# Substitutions in a minibinder against a bacterial DUF2493 domain-containing protein

Target sequence: MTETRRGGDGGGIRVAAVGHRDSADDGLAAAVRRVLATILGPDVDAQDVPHAVRGIIISSLAEGADRLLAREGLALPGVELHAVLPLPPADYCLDFATEASRVEFDTLLARAASVEVLAAPGSRNAAYANAGRKLVDRCDIVVAIWDGKPARGAGGTADVVAYARERGRPLCWIHSEDPARVVRERLDAETR

Starting binder sequence (84 residues): SLLRYNLRFLVSQENREPGTTIIETPASFERARAKLEAALAEFERRHGGRLRREAERVRELIRRFRETGDFADAREAARILLAA

Here is the predicted structure of the unmutated complex.
């Protein structure tokens, strides 16, 4: 194998989906839908093309924004979900707040075309941080639902955004408290 | 392409960290089968009869994968498709 994955190969776009665990409402859903449609192409009416893959949502499926982004991405034709988990599912589920949350996670995981469990790097916080970096490293663009504030300590979404900026990844983020506010940041890839 | 990207996750540690695991589920099986079939169709379209033996081998591996669920066959099929 020696060629680029774009052009005549039917290439698509890989979106790393991250965001605050407390974020999911109707205004956010509409904004997410618009952003993902812009990135992954217009919503194509009519025939499902079950073999064609136009885009991939890469996600750890944490509560809130991660799952909103995954659900909205899966609603687009030719978009697949790739789950990248910081911990084995049974262990990871211990951090979810409710049985409804665990059921939502299981349902989304069942829809994933790929489920990967990363090697645990020693602590739960390190595992979560490692997963966030892997999403960024594997994507073409980061889409985040985020309040725009830097972390005051260990901050999940803020840390992922900071890493995306450091790695020069294109970044689009929707303000978690003002869904009409969408910020696009284009960064050069040369400074990985 | 996204097809080649997905095939790499079937094949090797090159596309995953050492010590990671892949969880095989009925949904991931069906998606892997569909991706392999789509990739074989594209392979045949691009190479015509030039790589007939490879295409026939991939088709056999996909058939076995469908029958047994053994991802070793899916990975070998993906390796052949990626090598071209």
């Amino acid at each position: 194998m020696t060629e680029t994955r774009r052009g005549g190969d039917g290439g698509g776009i890989r979106v790393a989906a991250v965001g605050h665990r407390d974020s999911a409402d109707d205004g956010l859903a509409a904004a997410v839908r618009r952003v993902l449609a812009t990135i992954l192409g217009p919503d194509v009416d009519a025939q499902d093309v079950p073999h064609a893959v136009r885009g991939i949502i890469i996600s750890s499926l944490a509560e809130g924004a991660d799952r909103l982004l995954a659900r909205e991405g899966l609603a687009l034709p030719g978009v697949e979900l790739h789950a990248v988990l910081p911990l084995p599912p049974a262990d990871y589920c211990l951090d979810f707040a409710t049985e409804a949350s665990r059921v939502e996670f299981d349902t989304l995981l069942a829809r994933a075309a790929s489920v990967e469990v990363l090697a645990a790097p020693g602590s739960r916080n390190a595992a979560y941080a490692n997963a966030g970096r892997k999403l960024v490293d594997r994507c073409d663009i980061v889409v985040a639902i985020w309040d725009g504030k830097p972390a005051r300590g260990a901050g999940g979404t803020a840390d992922v955004v900071a890493y995306a900026r450091e790695r020069g990844r294109p970044l689009c983020w929707i303000h978690s408290e003002d869904p009409a506010r969408v910020v696009r940041e284009r960064l050069d890839a040369e400074t990985r | 392409s996204l097809l080649r990207y997905n095939l790499r996750f079937l094949v090797s540690q090159e596309n995953r960290e050492p010590g990671t695991t892949i969880i095989e589920t009925p949904a991931s099986f069906e998606r892997a089968r569909a991706k392999l079939e789509a990739a074989l169709a594209e392979f045949e379209r691009r190479h015509g009869g030039r790589l007939r033996r490879e295409a026939e081998r991939v088709r056999e591996l996909i058939r076995r994968f469908r029958e047994t669920g053994d991802f070793a066959d899916a990975r070998e099929a993906a390796r052949i498709l990626l090598a071209a």

All structures and binding changes described here were computed, with nothing measured in the lab.

## The site

In the starting model, the binder's short strand paired with a target strand, forming backbone hydrogen bonds from T21 to target V117 and from I23 to target V115. The first binder helix laid L2 against target V53 and R54, and Y5 against target I56. From the second helix, R31 and K35 both formed salt bridges with target E80.

Each variant was made from the best design so far, called the parent, and compared with it.

## E17->Q

The substitution E17->Q, in the loop before the binder's strand, was predicted to weaken binding. E17 had packed against target K134 and formed a salt bridge with it, whereas Q17 only grazed the lysine. Glutamine has about the same size but no charge, so the lost attraction was the likely cause. The starting design remained the parent.

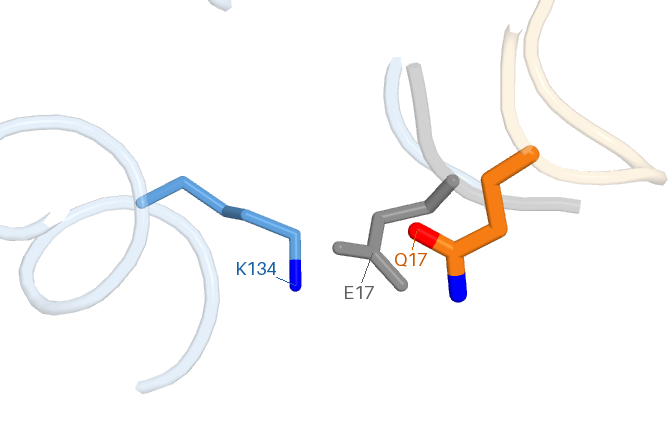
E17->Q beside target K134, with the old side chain in gray, the new one in orange and the target in blue. Dashes in these pictures mark polar contacts in a single prediction; a bond that most other predictions lack is treated as absent in the text.

## I22->R

With I22->R in the binder's strand, predicted binding was essentially unchanged. Isoleucine had rested on target E116, while arginine only brushed target S114 and V115. Elsewhere, binder L2 lost target R54, but binder E17 gained a salt bridge with target R138, and binder T25 and A27 reached target A110. These gains and losses may have cancelled, and the substitution was not kept.

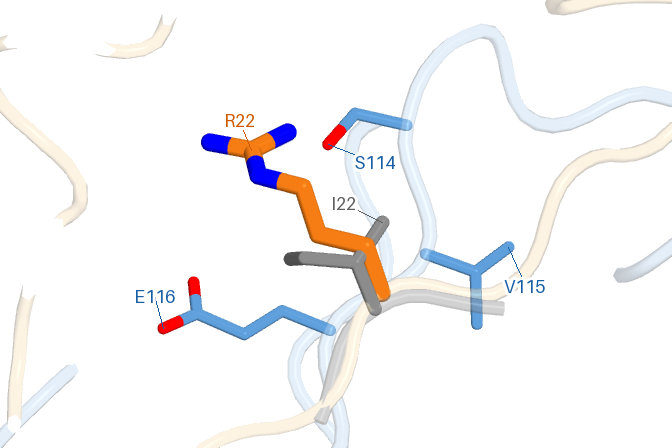
I22->R with target S114, V115 and E116.

## N6->V

The modelled interface deteriorated with N6->V, in the first helix. N6 had made only glancing contact with target V53. The variant could not be placed reliably on the target, so its contacts offered no explanation. Valine branches close to the backbone and suits helices poorly, which may have contributed.

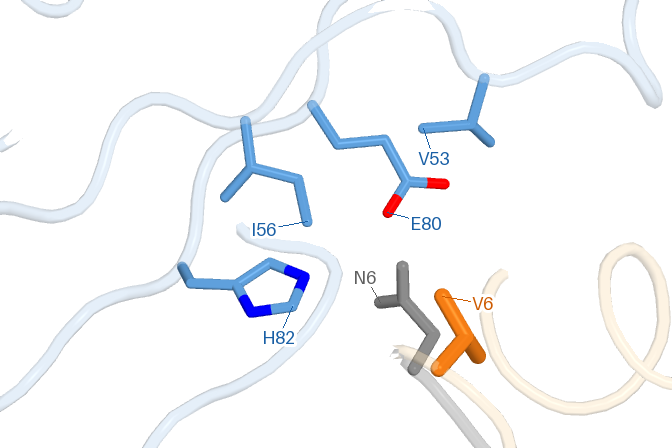
N6->V laid onto the parent's pose, with target V53, I56, E80 and H82.

## R31->S

In the second helix, R31->S was predicted to strengthen binding. Arginine had formed a salt bridge with target E80 and lain against target A113, whereas serine made a hydrogen bond to E80. With binder K35 already pairing with that glutamate, a second long, positive side chain may have added more crowding than attraction. This variant became the parent.

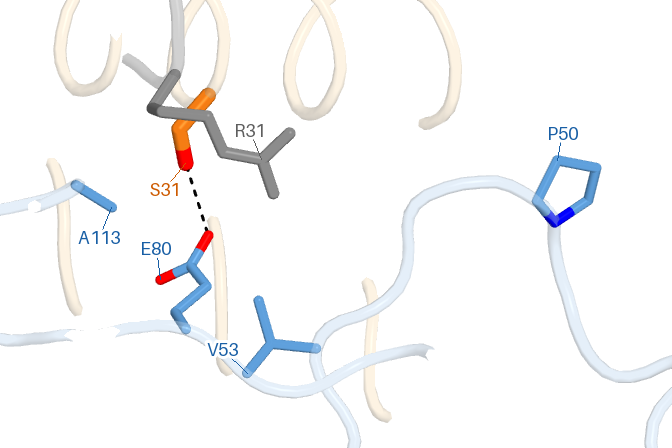
R31->S with target P50, V53, E80 and A113.

## I23->W

The strand substitution I23->W was predicted to impair binding severely. I23 had nestled against target P89, V115 and V117 while hydrogen-bonding to the backbone of V115. No dependable pose emerged for the variant. The much larger indole ring probably could not fit this hydrophobic patch with the two strands still paired.

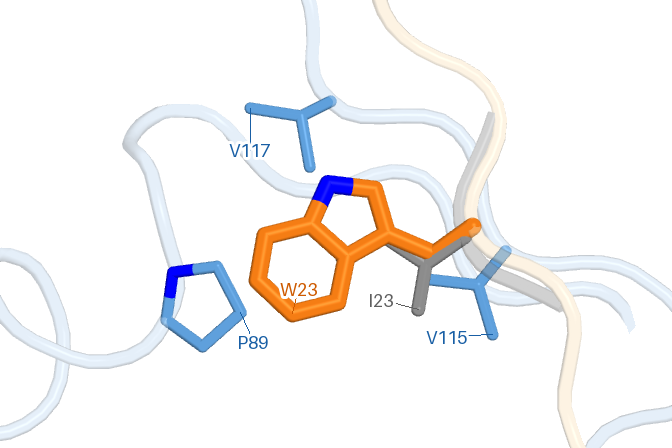
I23->W with target P89, V115 and V117.

## R75->Y

With R75->Y, in the fourth helix, the modelled interface improved. Neither residue touched the target consistently, so direct contacts did not explain the result. Elsewhere, binder R16 lost its packing and salt bridge with target E116, but also its unfavorable proximity to the positive target R138. The effect was presumably indirect. Y75 was carried forward alongside S31.

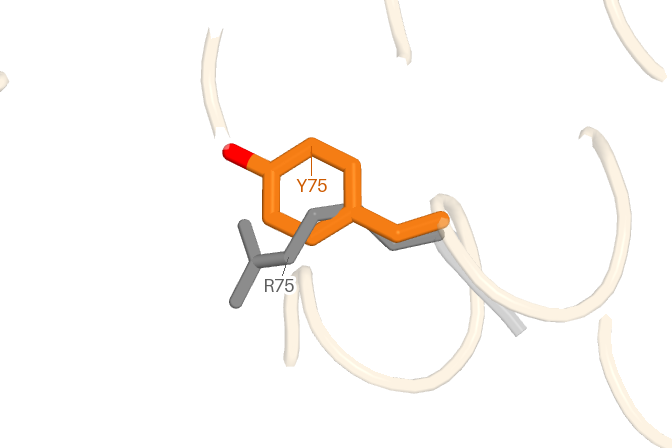
R75->Y, with no target residue close enough to be drawn.

## N6->L

N6->L, in the first helix, was predicted to improve binding. In this parent, N6 lay against target V53 and hydrogen-bonded to its backbone. Leucine kept the packing without the bond, and its neighbors changed partners. Binder L2 exchanged target A52 for G12 and I56, while binder Y5 exchanged target G11 and G12 for R14.

Since valine had fared worse here in an earlier parent, hydrophobicity alone seemed insufficient. Leucine's longer reach and greater preference for helices may have seated this helix better. L6 joined S31 and Y75 in the parent.

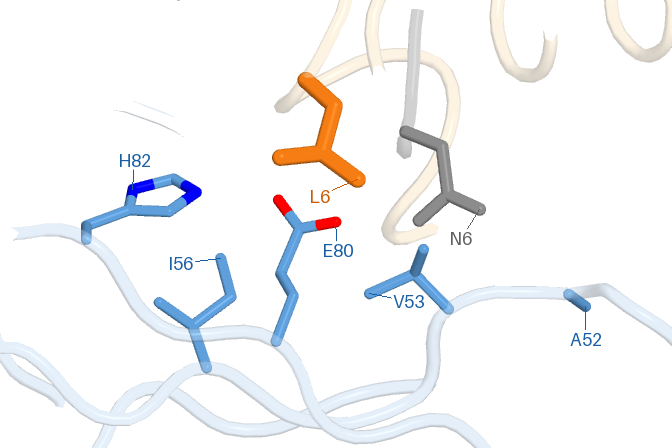
N6->L with target A52, V53, I56, E80 and H82.

## F9->Y

One helical turn along, F9->Y made the modelled interface deteriorate sharply. F9 had packed against target H82 and S114. Tyrosine stayed on H82 and hydrogen-bonded to it, but left S114. Binder Q13 also lost its hydrogen bond to target S114, and binder L2 lost target R54 and I56, although binder A34 gained target H51. Accommodating the hydroxyl may have shifted the helix, at a cost that one new hydrogen bond could not repay.

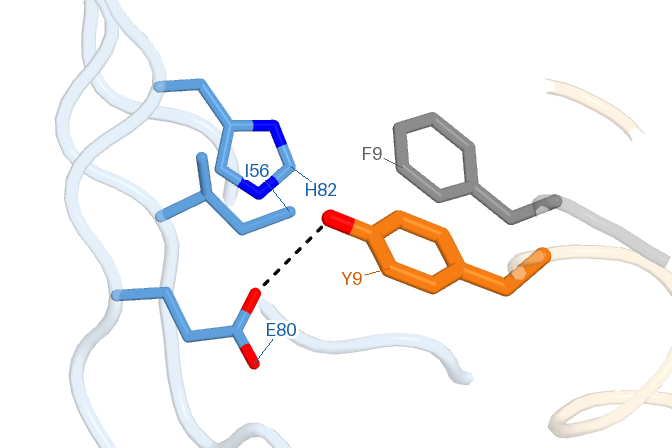
F9->Y with target I56, E80 and H82, the parent laid onto the variant's pose.

## T20->V

Just before the strand, T20->V was predicted to weaken binding greatly. Both residues rested on target E116, and the only contact lost was between binder L2 and target R54, which hardly accounted for so large an effect. The two side chains have similar shapes, so threonine's hydroxyl may have mattered to the loop or better suited the charged neighbor.

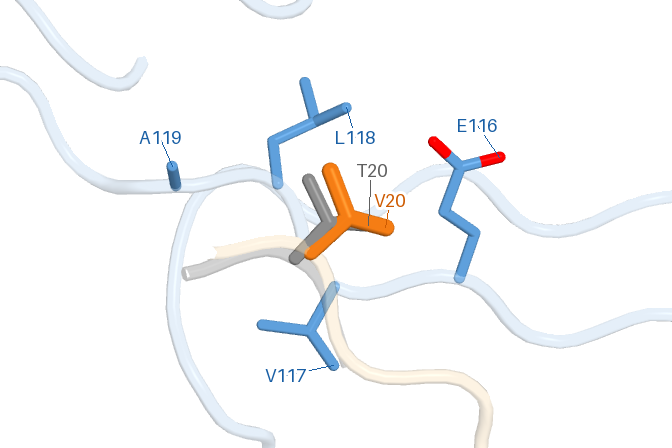
T20->V with target E116, V117, L118 and A119.

## S31->R

Restoring arginine through S31->R was predicted to impair binding heavily. In this parent, serine sat against target A113, while the variant yielded no trustworthy pose. The result agreed with the earlier substitution in the opposite direction and suggested that a small side chain was worth more here than a possible salt bridge.

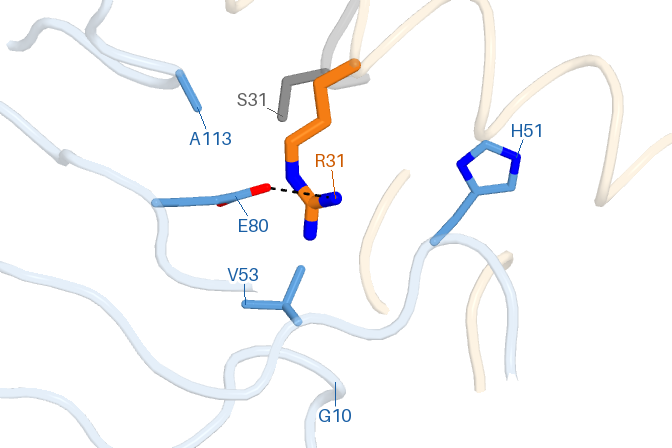
S31->R with target G10, H51, V53, E80 and A113.

## P18->T

The modelled interface deteriorated markedly with the loop substitution P18->T. Proline had only skimmed target A119, and threonine made no lasting contact. New hydrogen bonds appeared from binder T25 to the backbone of target A112 and from binder S31 to target E80, so the contacts left the decline unexplained. Proline's rigidity may have helped shape the loop leading into the strand.

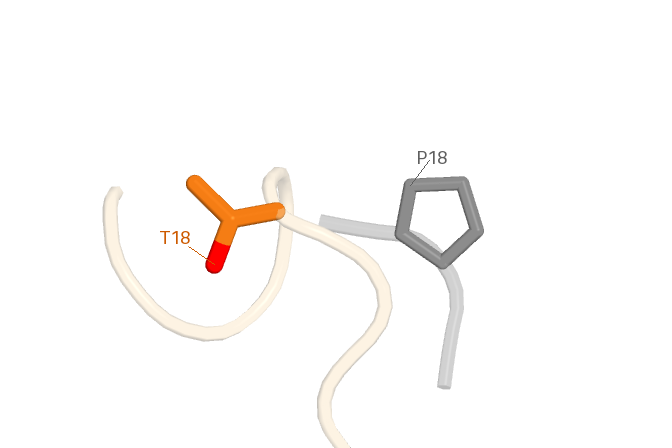
P18->T, the parent laid onto the variant's pose, with no target residue near enough to be drawn.

## S1->Y

At the binder's N-terminus, S1->Y was predicted to weaken binding substantially. Serine had lightly touched target G10. Tyrosine reached target V49, but binder L2 came away from target G12, R54 and I56. The ring seemed to gain its contact at the expense of a more extensively packed neighbor.

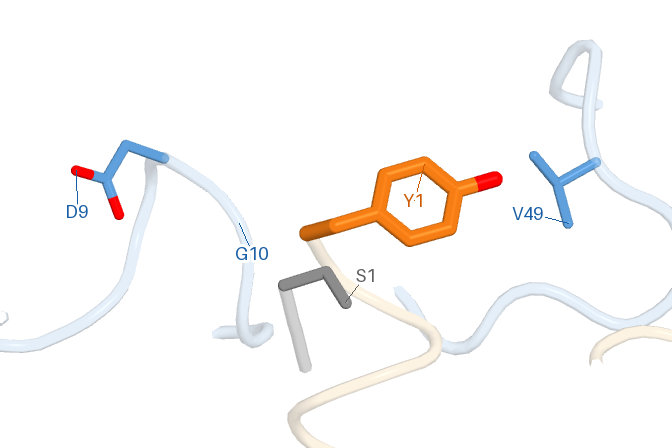
S1->Y with target D9, G10 and V49.

## K35->Y

K35->Y, in the second helix, was predicted to impair binding. Lysine's salt bridge with target E80 gave way to a hydrogen bond and packing against the same residue. A neutral ring was apparently a poorer partner for the carboxylate, perhaps especially with R31 already gone.

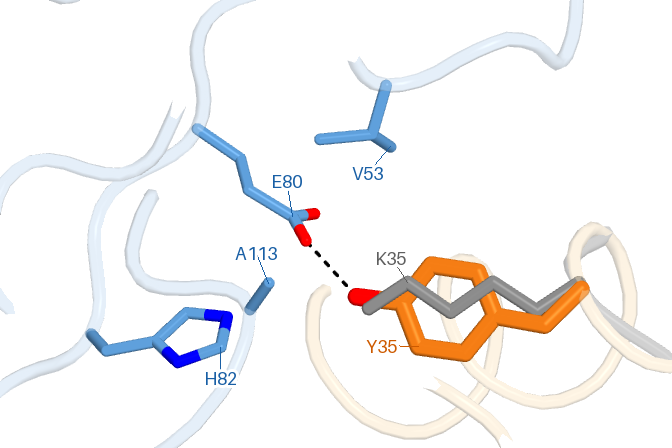
K35->Y with target V53, E80, H82 and A113.

## S31->N

With S31->N, the modelled interface deteriorated greatly. Asparagine kept the contact with target A113 and added a hydrogen bond to target E80. In the first helix, however, binder L2 lost target G12, R54 and I56, while binder Y5 gained target G11. Taken with the arginine results, this suggested that even modest extra bulk at position 31 altered how the binder sat.

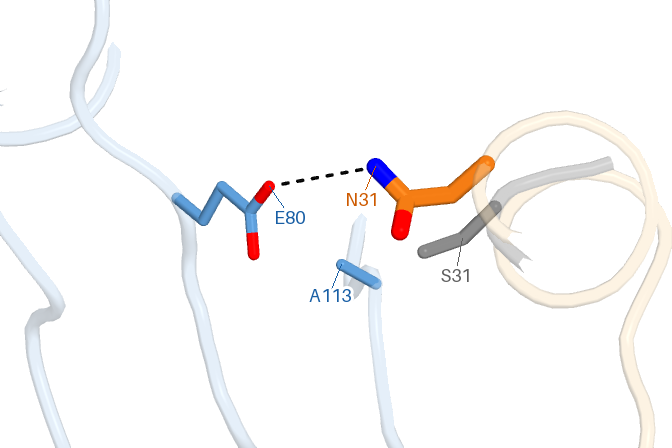
S31->N with target E80 and A113.

## G19->D

The loop substitution G19->D was predicted to weaken binding severely. Glycine had lain lightly along target V117, L118 and A119. Aspartate packed against A119, and binder L2 lost target I56. Glycine allows close approach and backbone angles that other residues disfavor, and the entry to the strand may have needed either.

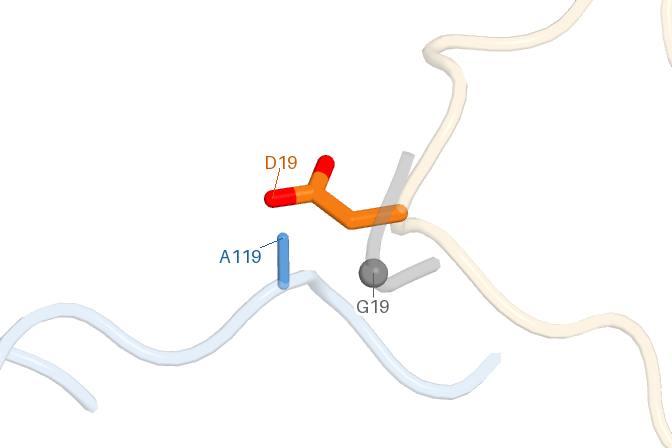
G19->D with target A119.

## A27->L

Early in the second helix, A27->L was predicted to impair binding greatly. Alanine's methyl group had rested against target R111, and the variant's placement was too uncertain to interpret. The helix probably passed too close to the target here to leave room for leucine.

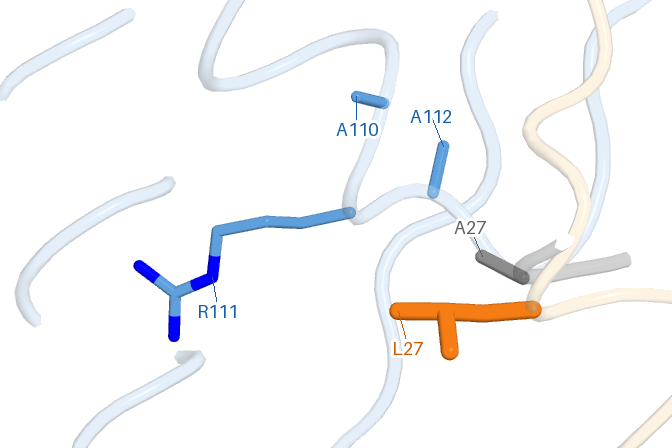
A27->L laid onto the parent's pose, with target A110, R111 and A112.

## F9->M

The modelled interface deteriorated steeply with F9->M, in the first helix. Methionine retained target H82 but lost target S114, while binder S28 gained target A113. Both tyrosine and methionine had thus given up S114, suggesting that a flat, rigid ring without a hydroxyl fitted this spot best.

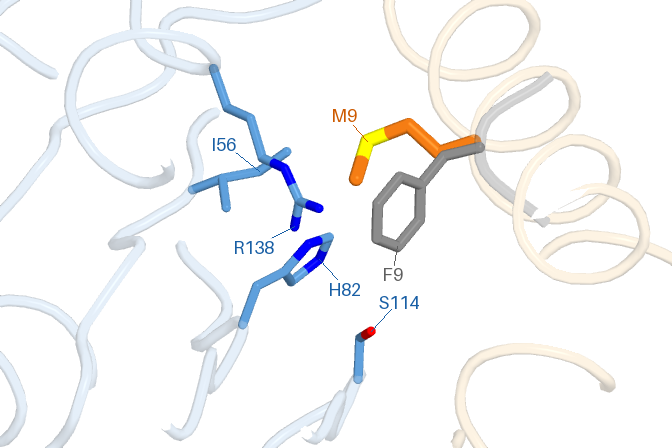
F9->M with target I56, H82, S114 and R138.

## The final design: N6->L + R31->S + R75->Y

The best design carried these three substitutions. Its interface was modelled with confidence, and it was predicted to bind far better than the starting design.

Final sequence: SLLRYLLRFLVSQENREPGTTIIETPASFESARAKLEAALAEFERRHGGRLRREAERVRELIRRFRETGDFADAYEAARILLAA

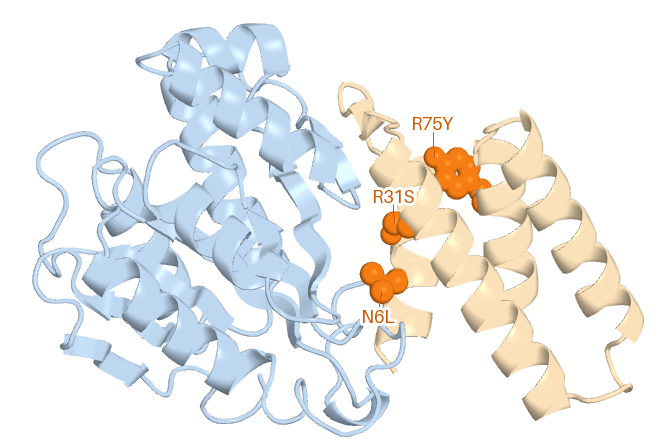
The final complex, with the target in pale blue, the binder in pale orange, and the substituted side chains L6, S31 and Y75 as orange spheres.

## What this target wanted from a binder

The predictions favored an interface in three parts. The first was a strand, with binder T21 and I23 pairing through their backbones with target V117 and V115. Position 23 suited a moderately sized aliphatic side chain against target P89, V115 and V117, whereas position 22 tolerated arginine. The preceding loop did best with a negative E17 and with P18, G19 and T20 intact.

The second part was the N-terminal helix. Binder L2 spread over target G12 and V53 through I56, Y5 lay on target R14 and I56, L6 on target V53, and F9 on target H82 and S114. Leucine was preferred at position 6 and phenylalanine at position 9. Binder R8 added a salt bridge to target D9, and Q13 a hydrogen bond to target S114, though neither was varied.

The third part was the second helix, with small binder residues A27 and S31 against target R111 and A113, and a positive K35 opposite target E80. Away from the interface, Y75 was favored for reasons that remained unclear.

The predictions argued against added bulk at binder positions 1, 23, 27 and 31, and against removing the charge at 17 or 35. They also disfavored several variants that gained one local contact while loosening L2 from the target.